# Designing a minibinder for a flavobacterial zinc protease

The binder covered a patch of strands on an ATP-dependent zinc protease from Flavobacteriia, along with a short helix and neighbouring loops. This surface mixed hydrophobic side chains with polar and charged ones. The 83-residue binder met it mainly through its third helix.

Target sequence: MAKKQKVTIGRVDEINLPEFGLESLSSKIDTGAALSAIHCHSIKVVEKDGHEELWFKLLDKKHPGYQNKYYKTTDFRERKIRNSFGQEQMRYSITTNVNVFGMTFPCEFTLADRDKMNYPCLIGRNMLKGRFIVDVTKKNLSVKKEN

Starting binder: MEEELLKELKELLKELGLDFQDGSGAEILAKKPDLYAEEVAKFYIERGRRYGEKHGKLDEEYEKKLKRAKEIMLEFIRRRREQ

The predicted pose of the binder on its target:
Amino acid sequence: MAKKQKVTIGRVDEINLPEFGLESLSSKIDTGAALSAIHCHSIKVVEKDGHEELWFKLLDKKHPGYQNKYYKTTDFRERKIRNSFGQEQMRYSITTNVNVFGMTFPCEFTLADRDKMNYPCLIGRNMLKGRFIVDVTKKNLSVKKEN
Amino acid sequence: MEEELLKELKELLKELGLDFQDGSGAEILAKKPDLYAEEVAKFYIERGRRYGEKHGKLDEEYEKKLKRAKEIMLEFIRRRREQ
């Protein structure tokens, strides 16, 4: 059975999240993480009419695509995230479309307030599996060069 | 004609719980149809169905809206492939 060729991705790149109108979202590739993550400034669950709705503000004022508004969805999950010290914490996650290397596909992202992170987005194994091979000597391979 | 389809898609995405806020997703999908894969359209429809079930809206009229939204998304993809 012929296998689809995987795309090479470096240690960092930029991705697009079209459902939020976010382009060139700076991202660190993290093969040690099972799930991808996006920095969120504010995250809360609001109960409405017998169901829960997740409210979140993507990124913060440091990012050029920040819109300082609550996004809202009922389509979210709760995930347990274990750190390197064995401690568990709970995070909410959403699934949203990712565009990168001319490909568009849905991917799950945990939401975290990571105010002082150098990269607002972490790309974990859930995005990499079946799609990418990581070359740690490269970066920004998806970024188009002018001329 | 594409402006009419975009208007319709914006309303459908809101009604189907597929818009995180304000219809901006529909504009992006229409303006950048190479961001549409058939897999993405299927994902939107699956999410729209979950929304309908969760909110007690999943009836014959709602299913027609899901089908119509899928048709519009696939039409934007088809137009891109023909260019």
């Amino acid at each position: 059975m012929a296998k689809k060729q995987k795309v090479t991705i470096g240690r960092v790149d930029e991705i697009n999240l079209p459902e939020f109108g976010l382009e060139s979202l700076s991202s660190k590739i993290d093969t040690g993480a099972a799930l991808s993550a996006i920095h969120c400034h504010s995250i809360k669950v609001v109960e409405k009419d017998g169901h829960e709705e997740l409210w979140f503000k993507l990124l913060d004022k440091k990012h050029p695509g920040y819109q300082n508004k609550y996004y809202k969805t009922t389509d979210f999950r709760e995930r347990k995230i274990r750190n390197s010290f064995g401690q568990e914490q709970m995070r909410y996650s959403i699934t949203t479309n990712v565009n990168v290397f001319g490909m568009t596909f849905p991917c799950e992202f945990t939401l975290a307030d990571r105010d002082k992170m150098n990269y607002p987005c972490l790309i974990g194994r859930n995005m990499l599996k079946g799609r990418f091979i990581v070359d740690v000597t490269k970066k920004n391979l998806s970024v188009k060069k002018e001329n | 004609m594409e402006e009419e389809l975009l208007k319709e898609l914006k309303e459908l995405l809101k009604e189907l719980g597929l818009d995180f806020q304000d219809g901006s997703g529909a504009e992006i999908l229409a303006k950048k149809p190479d961001l549409y894969a058939e897999e993405v359209a299927k994902f939107y429809i699956e999410r729209g169905r979950r929304y309908g079930e969760k909110h007690g809206k999943l009836d014959e009229e709602y299913e027609k809206k899901l089908k119509r939204a899928k048709e519009i998304m696939l039409e934007f993809i088809r137009r891109r492939r023909e260019q």

All structures and effects on binding were computed, not measured. Each candidate was compared with the working design, the best binder up to that point. Residues belong to the binder unless assigned to the target.

## Candidate 1: L35W

In the L35W variant, the binder's predicted hold was essentially unchanged. Loop residue Leu35 had touched target Pro18 and hydrogen-bonded through its backbone to target Thr104. Tryptophan kept both and reached target Asn16, Glu23 and Asn99, but the wider contact brought no clear benefit.

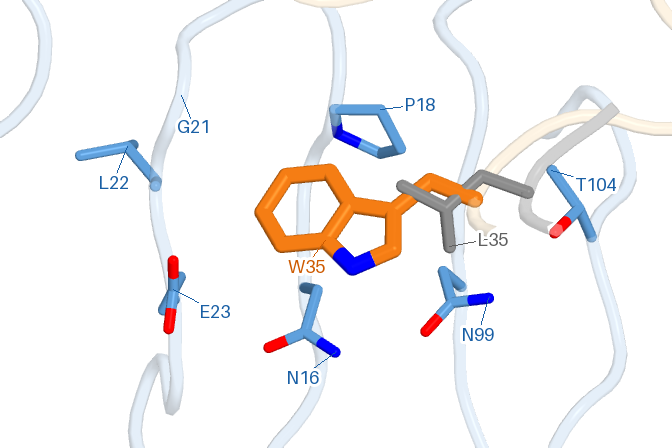
L35W beside target Pro18, Glu23, Asn99 and Thr104, with the old side chain gray, the new one orange and target residues blue. Each close-up shows one of several predicted models, with close polar atoms joined by dashes; the description keeps to bonds found in a majority of the models.

## Candidate 2: F20S/K54R

F20S/K54R was predicted to bind about as strongly as the working design. Serine gave up Phe20's loop contacts, including target Phe20, Phe56 and Tyr71, while Arg54 on the third helix stayed on target Thr74. Either the aromatic ring was dispensable or arginine compensated.

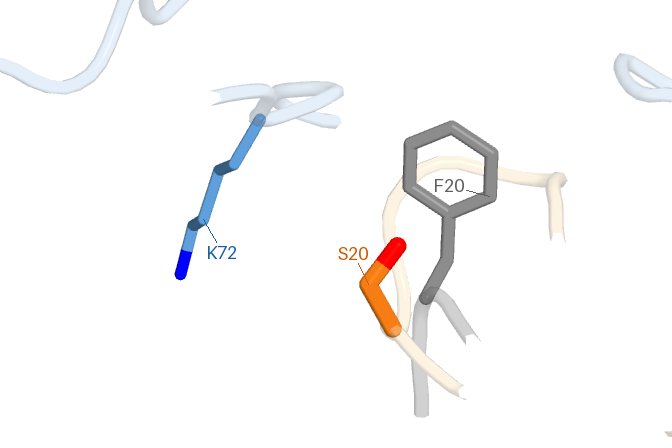
F20S near target Lys72, with the old binder laid onto the new pose.

## Candidate 3: E39K

Against the working design, E39K lost on predicted affinity. Glu39, on the third helix, had rested against target Pro106. With lysine there was no reliable placement of the binder, suggesting that positive charge was unwelcome here.

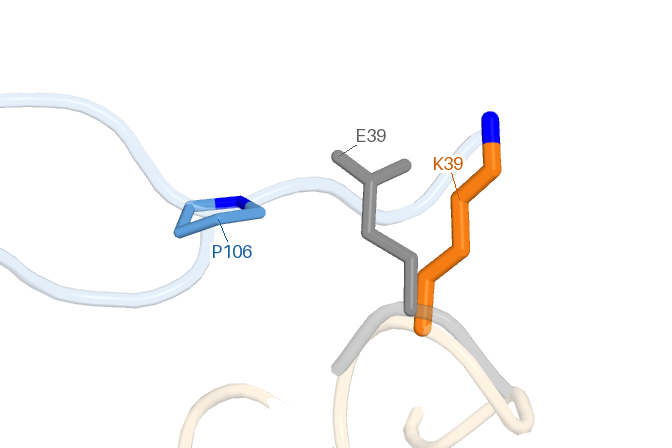
E39K beside target Pro106.

## Candidate 4: R47E

R47E weakened the modelled hold. Arg47, on the same helix, had formed a salt bridge with target Glu19, touched target Asp75 and hydrogen-bonded to the backbone of target Thr95. Glutamate left the pose uncertain, probably because these acidic neighbours repelled it.

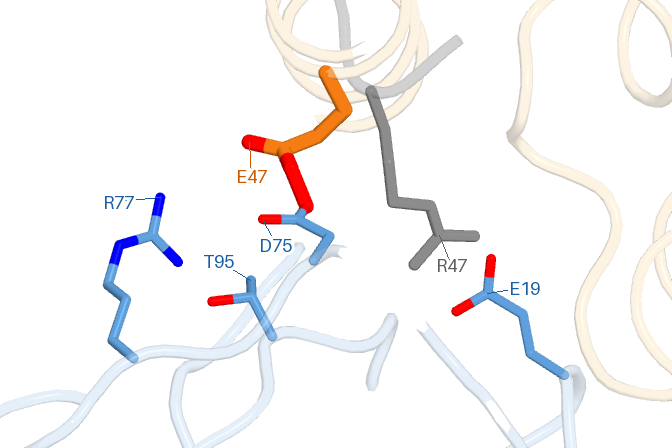
R47E with target Glu19, Asp75, Arg77 and Thr95.

## Candidate 5: F43L

F43L was expected to bind more weakly than the working design. Phe43 had lain against target Thr95 and Pro106, and leucine yielded no dependable pose. A flat ring may have suited this strand surface better than a smaller, branched side chain.

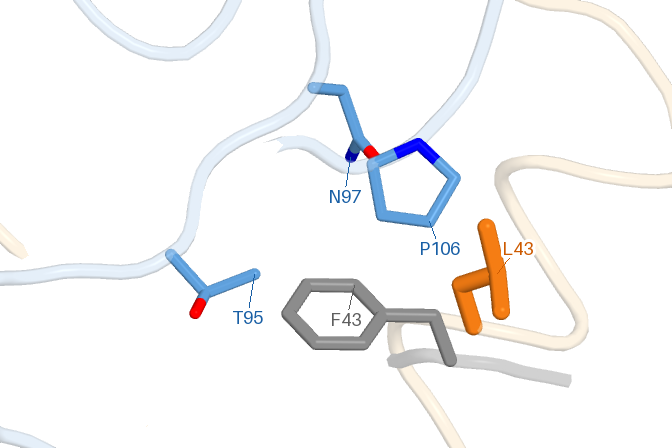
F43L with target Thr95, Asn97 and Pro106.

## Candidate 6: L35G

L35G won on predicted affinity and became the working design. Glycine exchanged leucine's contacts for a backbone hydrogen bond to target Lys4, and neighbouring Tyr36 gained contact with target Phe105 and Arg131. Removing the side chain may have let the start of the third helix settle differently.

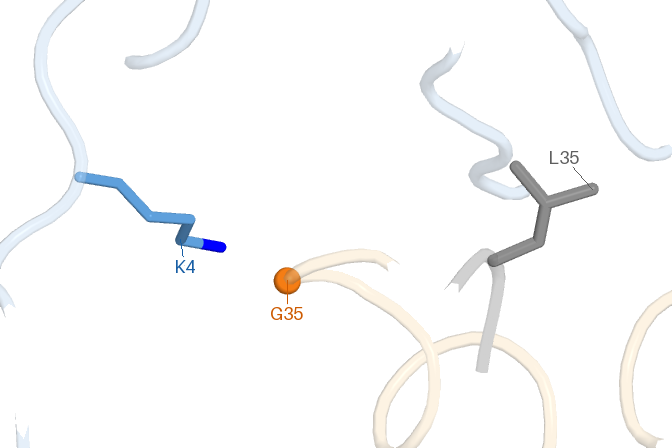
L35G near target Lys4, with the old binder laid onto the new pose.

## Candidate 7: F20I/G35W

In the F20I/G35W variant, the predicted hold was far weaker. Ile20 touched only target Phe20 and Tyr71, while Trp35 traded the bond to target Lys4 for contact with target Pro18. The binder shifted and Tyr36 lost target Met103, Phe105 and Arg131, plausibly the costly change.

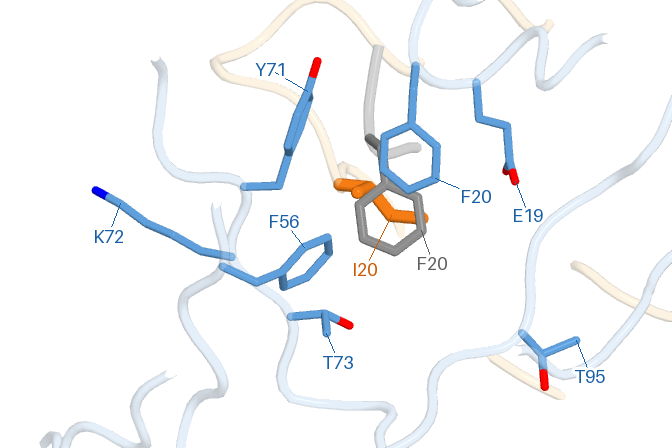
F20I with target Glu19, Phe20, Phe56, Tyr71 and Thr73.

## Candidate 8: H55Q

H55Q was computed to bind more weakly than the working design. Glutamine, late in the third helix, preserved histidine's hydrogen bond to target His51 but lost contact with target Thr74. That small difference did not clearly explain the result.

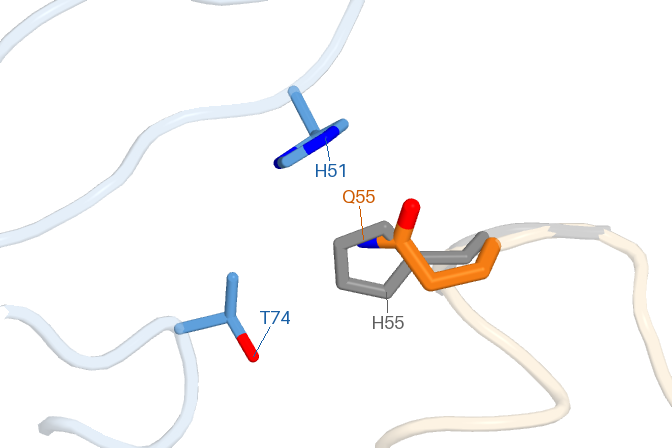
H55Q with target His51 and Thr74.

## Candidate 9: D19E/Y44E

D19E/Y44E lost heavily on predicted affinity, with no trustworthy pose. Loop residue Asp19 had already sat near the like charge of target Glu19, and Tyr44 on the third helix had hydrogen-bonded to target Glu19 and Asn97. The pair probably crowded negative charge there while sacrificing tyrosine's bonds.

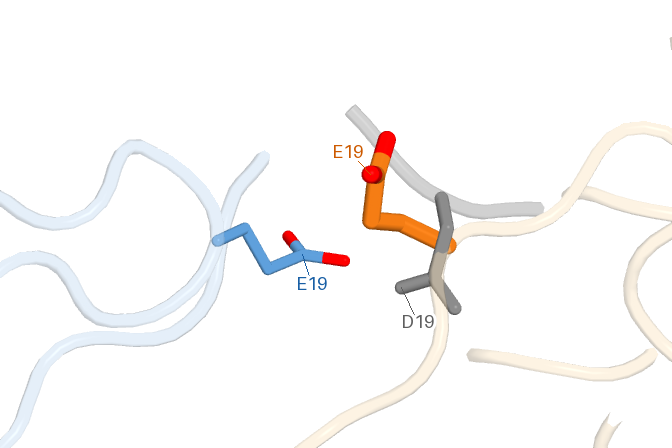
D19E near target Glu19, with the variant laid onto the earlier pose.

## Candidate 10: I28Y/D34E

With I28Y/D34E, the modelled hold was much weaker and the placement unresolved. Ile28, on the second helix, had fitted against target Pro18, Asn97 and Thr104, and loop residue Asp34 had hydrogen-bonded to the backbone of target Thr104. Either larger replacement could have spoiled this fit.

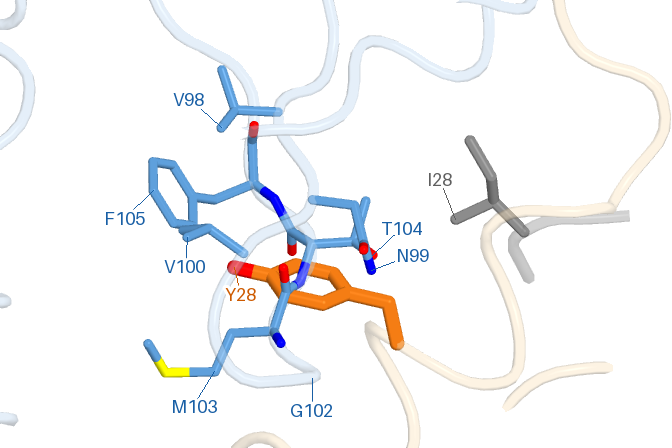
I28Y near target Asn99, Met103 and Thr104, with the variant laid onto the earlier pose.

## Candidate 11: L18A/F20I

L18A/F20I was predicted to bind more strongly and became the working design. Alanine removed Leu18's glancing contact with target Glu19, and Ile20 touched target Phe20 and Tyr71. Neighbouring Gln21 gained hydrogen bonds to target Lys69 and the backbone of target Glu19. The smaller side chains perhaps let this loop reposition, though neither was tested alone.

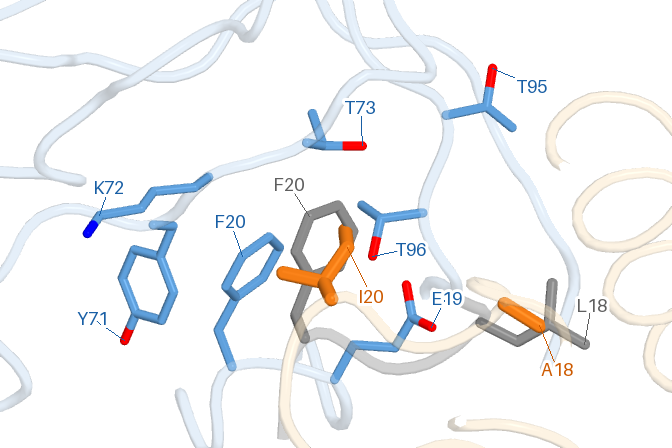
L18A/F20I with target Glu19, Phe20 and Tyr71.

## Candidate 12: Y36E/R47E

Against the working design, Y36E/R47E fell far behind on predicted affinity and had no reliable pose. Tyr36 had lain against target Lys4, Met103, Phe105 and Arg131, while Arg47 had bridged target Glu19 and Asp75. Losing the ring may have compounded the charge reversal, already unfavourable alone.

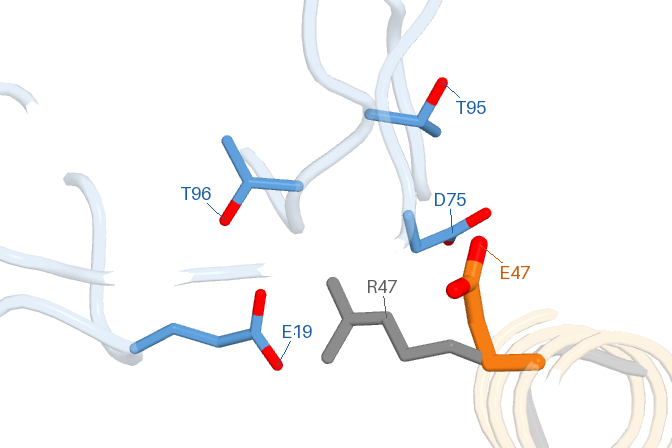
R47E with target Glu19, Asp75 and Thr95, the variant laid onto the earlier pose.

## Candidate 13: I28V/Y44E

I28V/Y44E greatly weakened the predicted hold. Valine touched target Thr104 instead of target Pro18 and Asn97. Glu44 replaced tyrosine's hydrogen bonds with a like charge beside target Glu19, and Gln21 lost its bonds too. Repulsion would fit both Y44E candidates, although each carried another mutation.

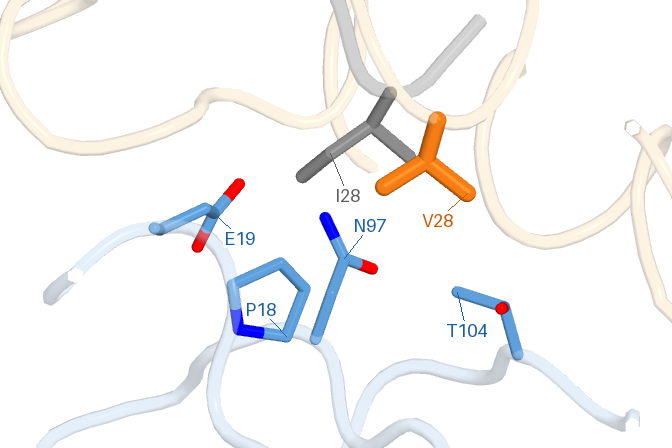
I28V with target Pro18, Glu19, Asn97 and Thr104.

## Candidate 14: G35E/H55Q

G35E/H55Q was expected to bind more strongly and became the working design. Gly35 had by then no steady contact, whereas glutamate formed a salt bridge with target Lys4. Gln55 hydrogen-bonded to target His51, which histidine had only touched. Since H55Q alone had lost in an earlier background, the salt bridge was the likelier contributor.

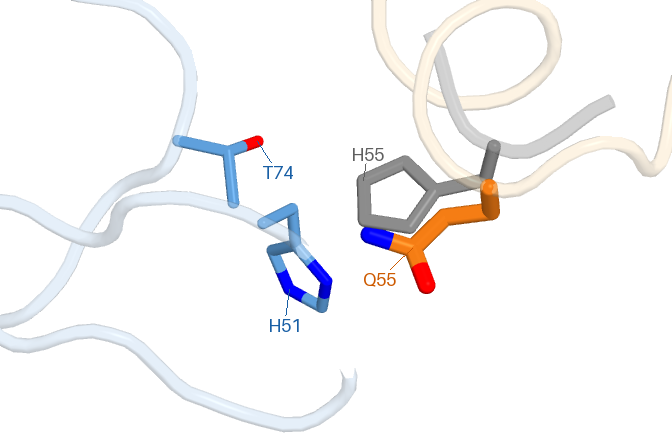
H55Q with target His51 and Thr74.

## Candidate 15: E39Q/R47P

E39Q/R47P lost badly on predicted affinity, and its placement was uncertain. Glu39 had paired with target Arg131, and Arg47 with target Glu19 and Asp75. Neutral replacements could form no such salt bridges, and proline probably also distorted the helix.

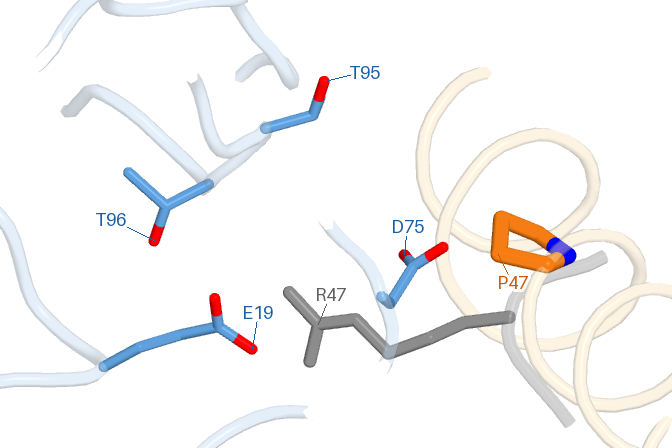
R47P with target Glu19, Asp75 and Thr95, the variant laid onto the earlier pose.

## Candidate 16: E35S/F43W

In the E35S/F43W variant, the computed hold was weaker. Serine still touched target Lys4 but lacked the salt bridge. Trp43 added target Glu19 and Thr96 to phenylalanine's contacts, while Val40 lost target Thr104. The missing charge, the larger ring or both could have been responsible.

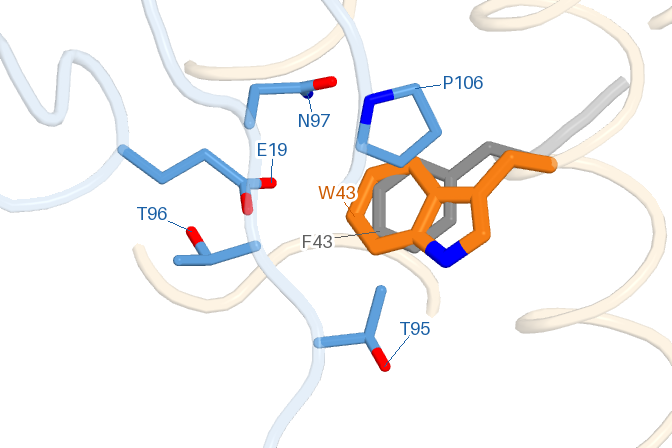
F43W with target Glu19, Thr95, Thr96, Asn97 and Pro106.

## Candidate 17: V40T

V40T was predicted to bind more weakly than the working design. On the third helix, threonine replaced valine's packing against target Thr104 with a hydrogen bond to its backbone, and Asp19 came near target Glu19. The new bond may not have repaid the cost of burying a hydroxyl.

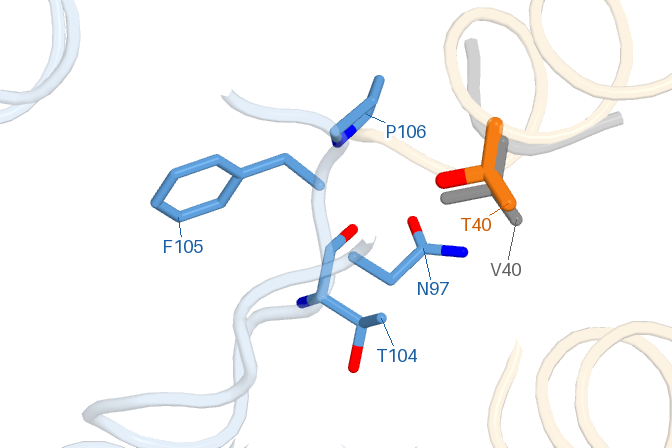
V40T with target Asn97, Thr104, Phe105 and Pro106.

## Candidate 18: Y36W

Y36W roughly tied on predicted affinity, so the working design stood. Tryptophan kept tyrosine's contacts with target Met103, Phe105 and Arg131 and added target Lys4. This patch apparently accepted either aromatic ring.

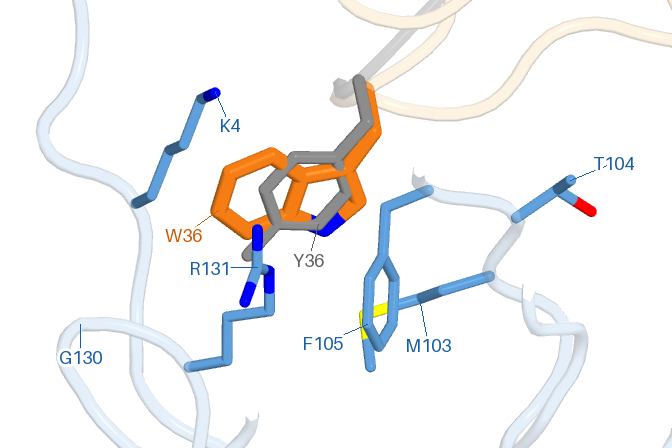
Y36W with target Lys4, Met103, Phe105 and Arg131.

## Candidate 19: S24K/F43L

S24K/F43L weakened the predicted hold. Lys24, on the second helix, only grazed the target, much as serine had. Leu43 exchanged target Asn97 for target Thr96, and Tyr44 stopped packing against target Glu19. Leucine was the likelier cause, having already lost alone.

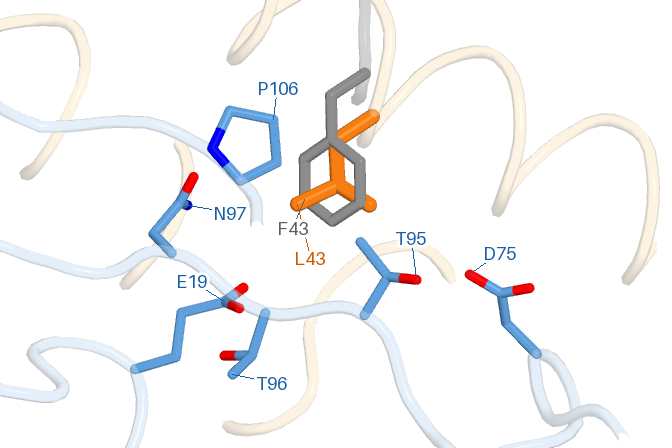
F43L with target Thr95, Thr96, Asn97 and Pro106.

## What this target wants from a binder

The best design was candidate 14, carrying L18A/F20I/L35E/H55Q relative to the start. It was predicted to bind far more strongly than the starting binder, with a confidently modelled interface.

Final binder: MEEELLKELKELLKELGADIQDGSGAEILAKKPDEYAEEVAKFYIERGRRYGEKQGKLDEEYEKKLKRAKEIMLEFIRRRREQ

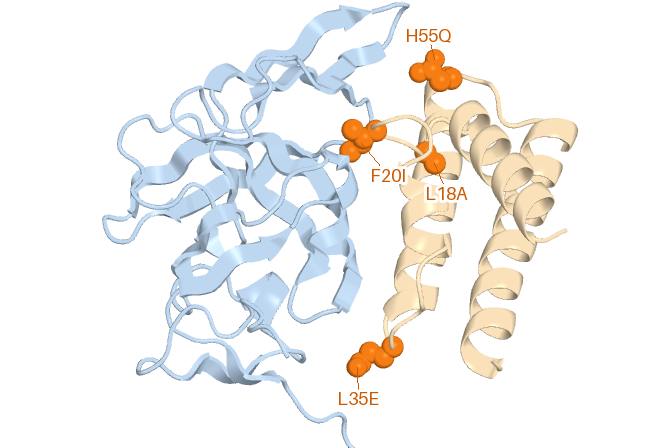
The final complex, with the target pale blue, the binder pale orange and side chains that differ from the start as orange spheres.

The predictions favoured an interface carried by the third helix, with an aromatic ring at position 36 against target Met103 and Phe105, nonpolar Val40 on target Thr104, and Phe43 over target Thr95 and Pro106. They also favoured complementary charges: Arg47 between target Glu19 and Asp75, Glu39 by target Arg131 and, less certainly, Glu35 by target Lys4. Tyr44 and Gln21 supplied hydrogen bonds around target Glu19, while Ile28 and Asp34 were supported only by paired mutations. Position 20 did not appear to need a ring.

The predictions argued against acids at positions 44 and 47, proline at 47, lysine at 39, threonine at 40 and leucine at 43. Tryptophan widened contact at several positions without improving any candidate, suggesting that matching shape and charge mattered more than bulk.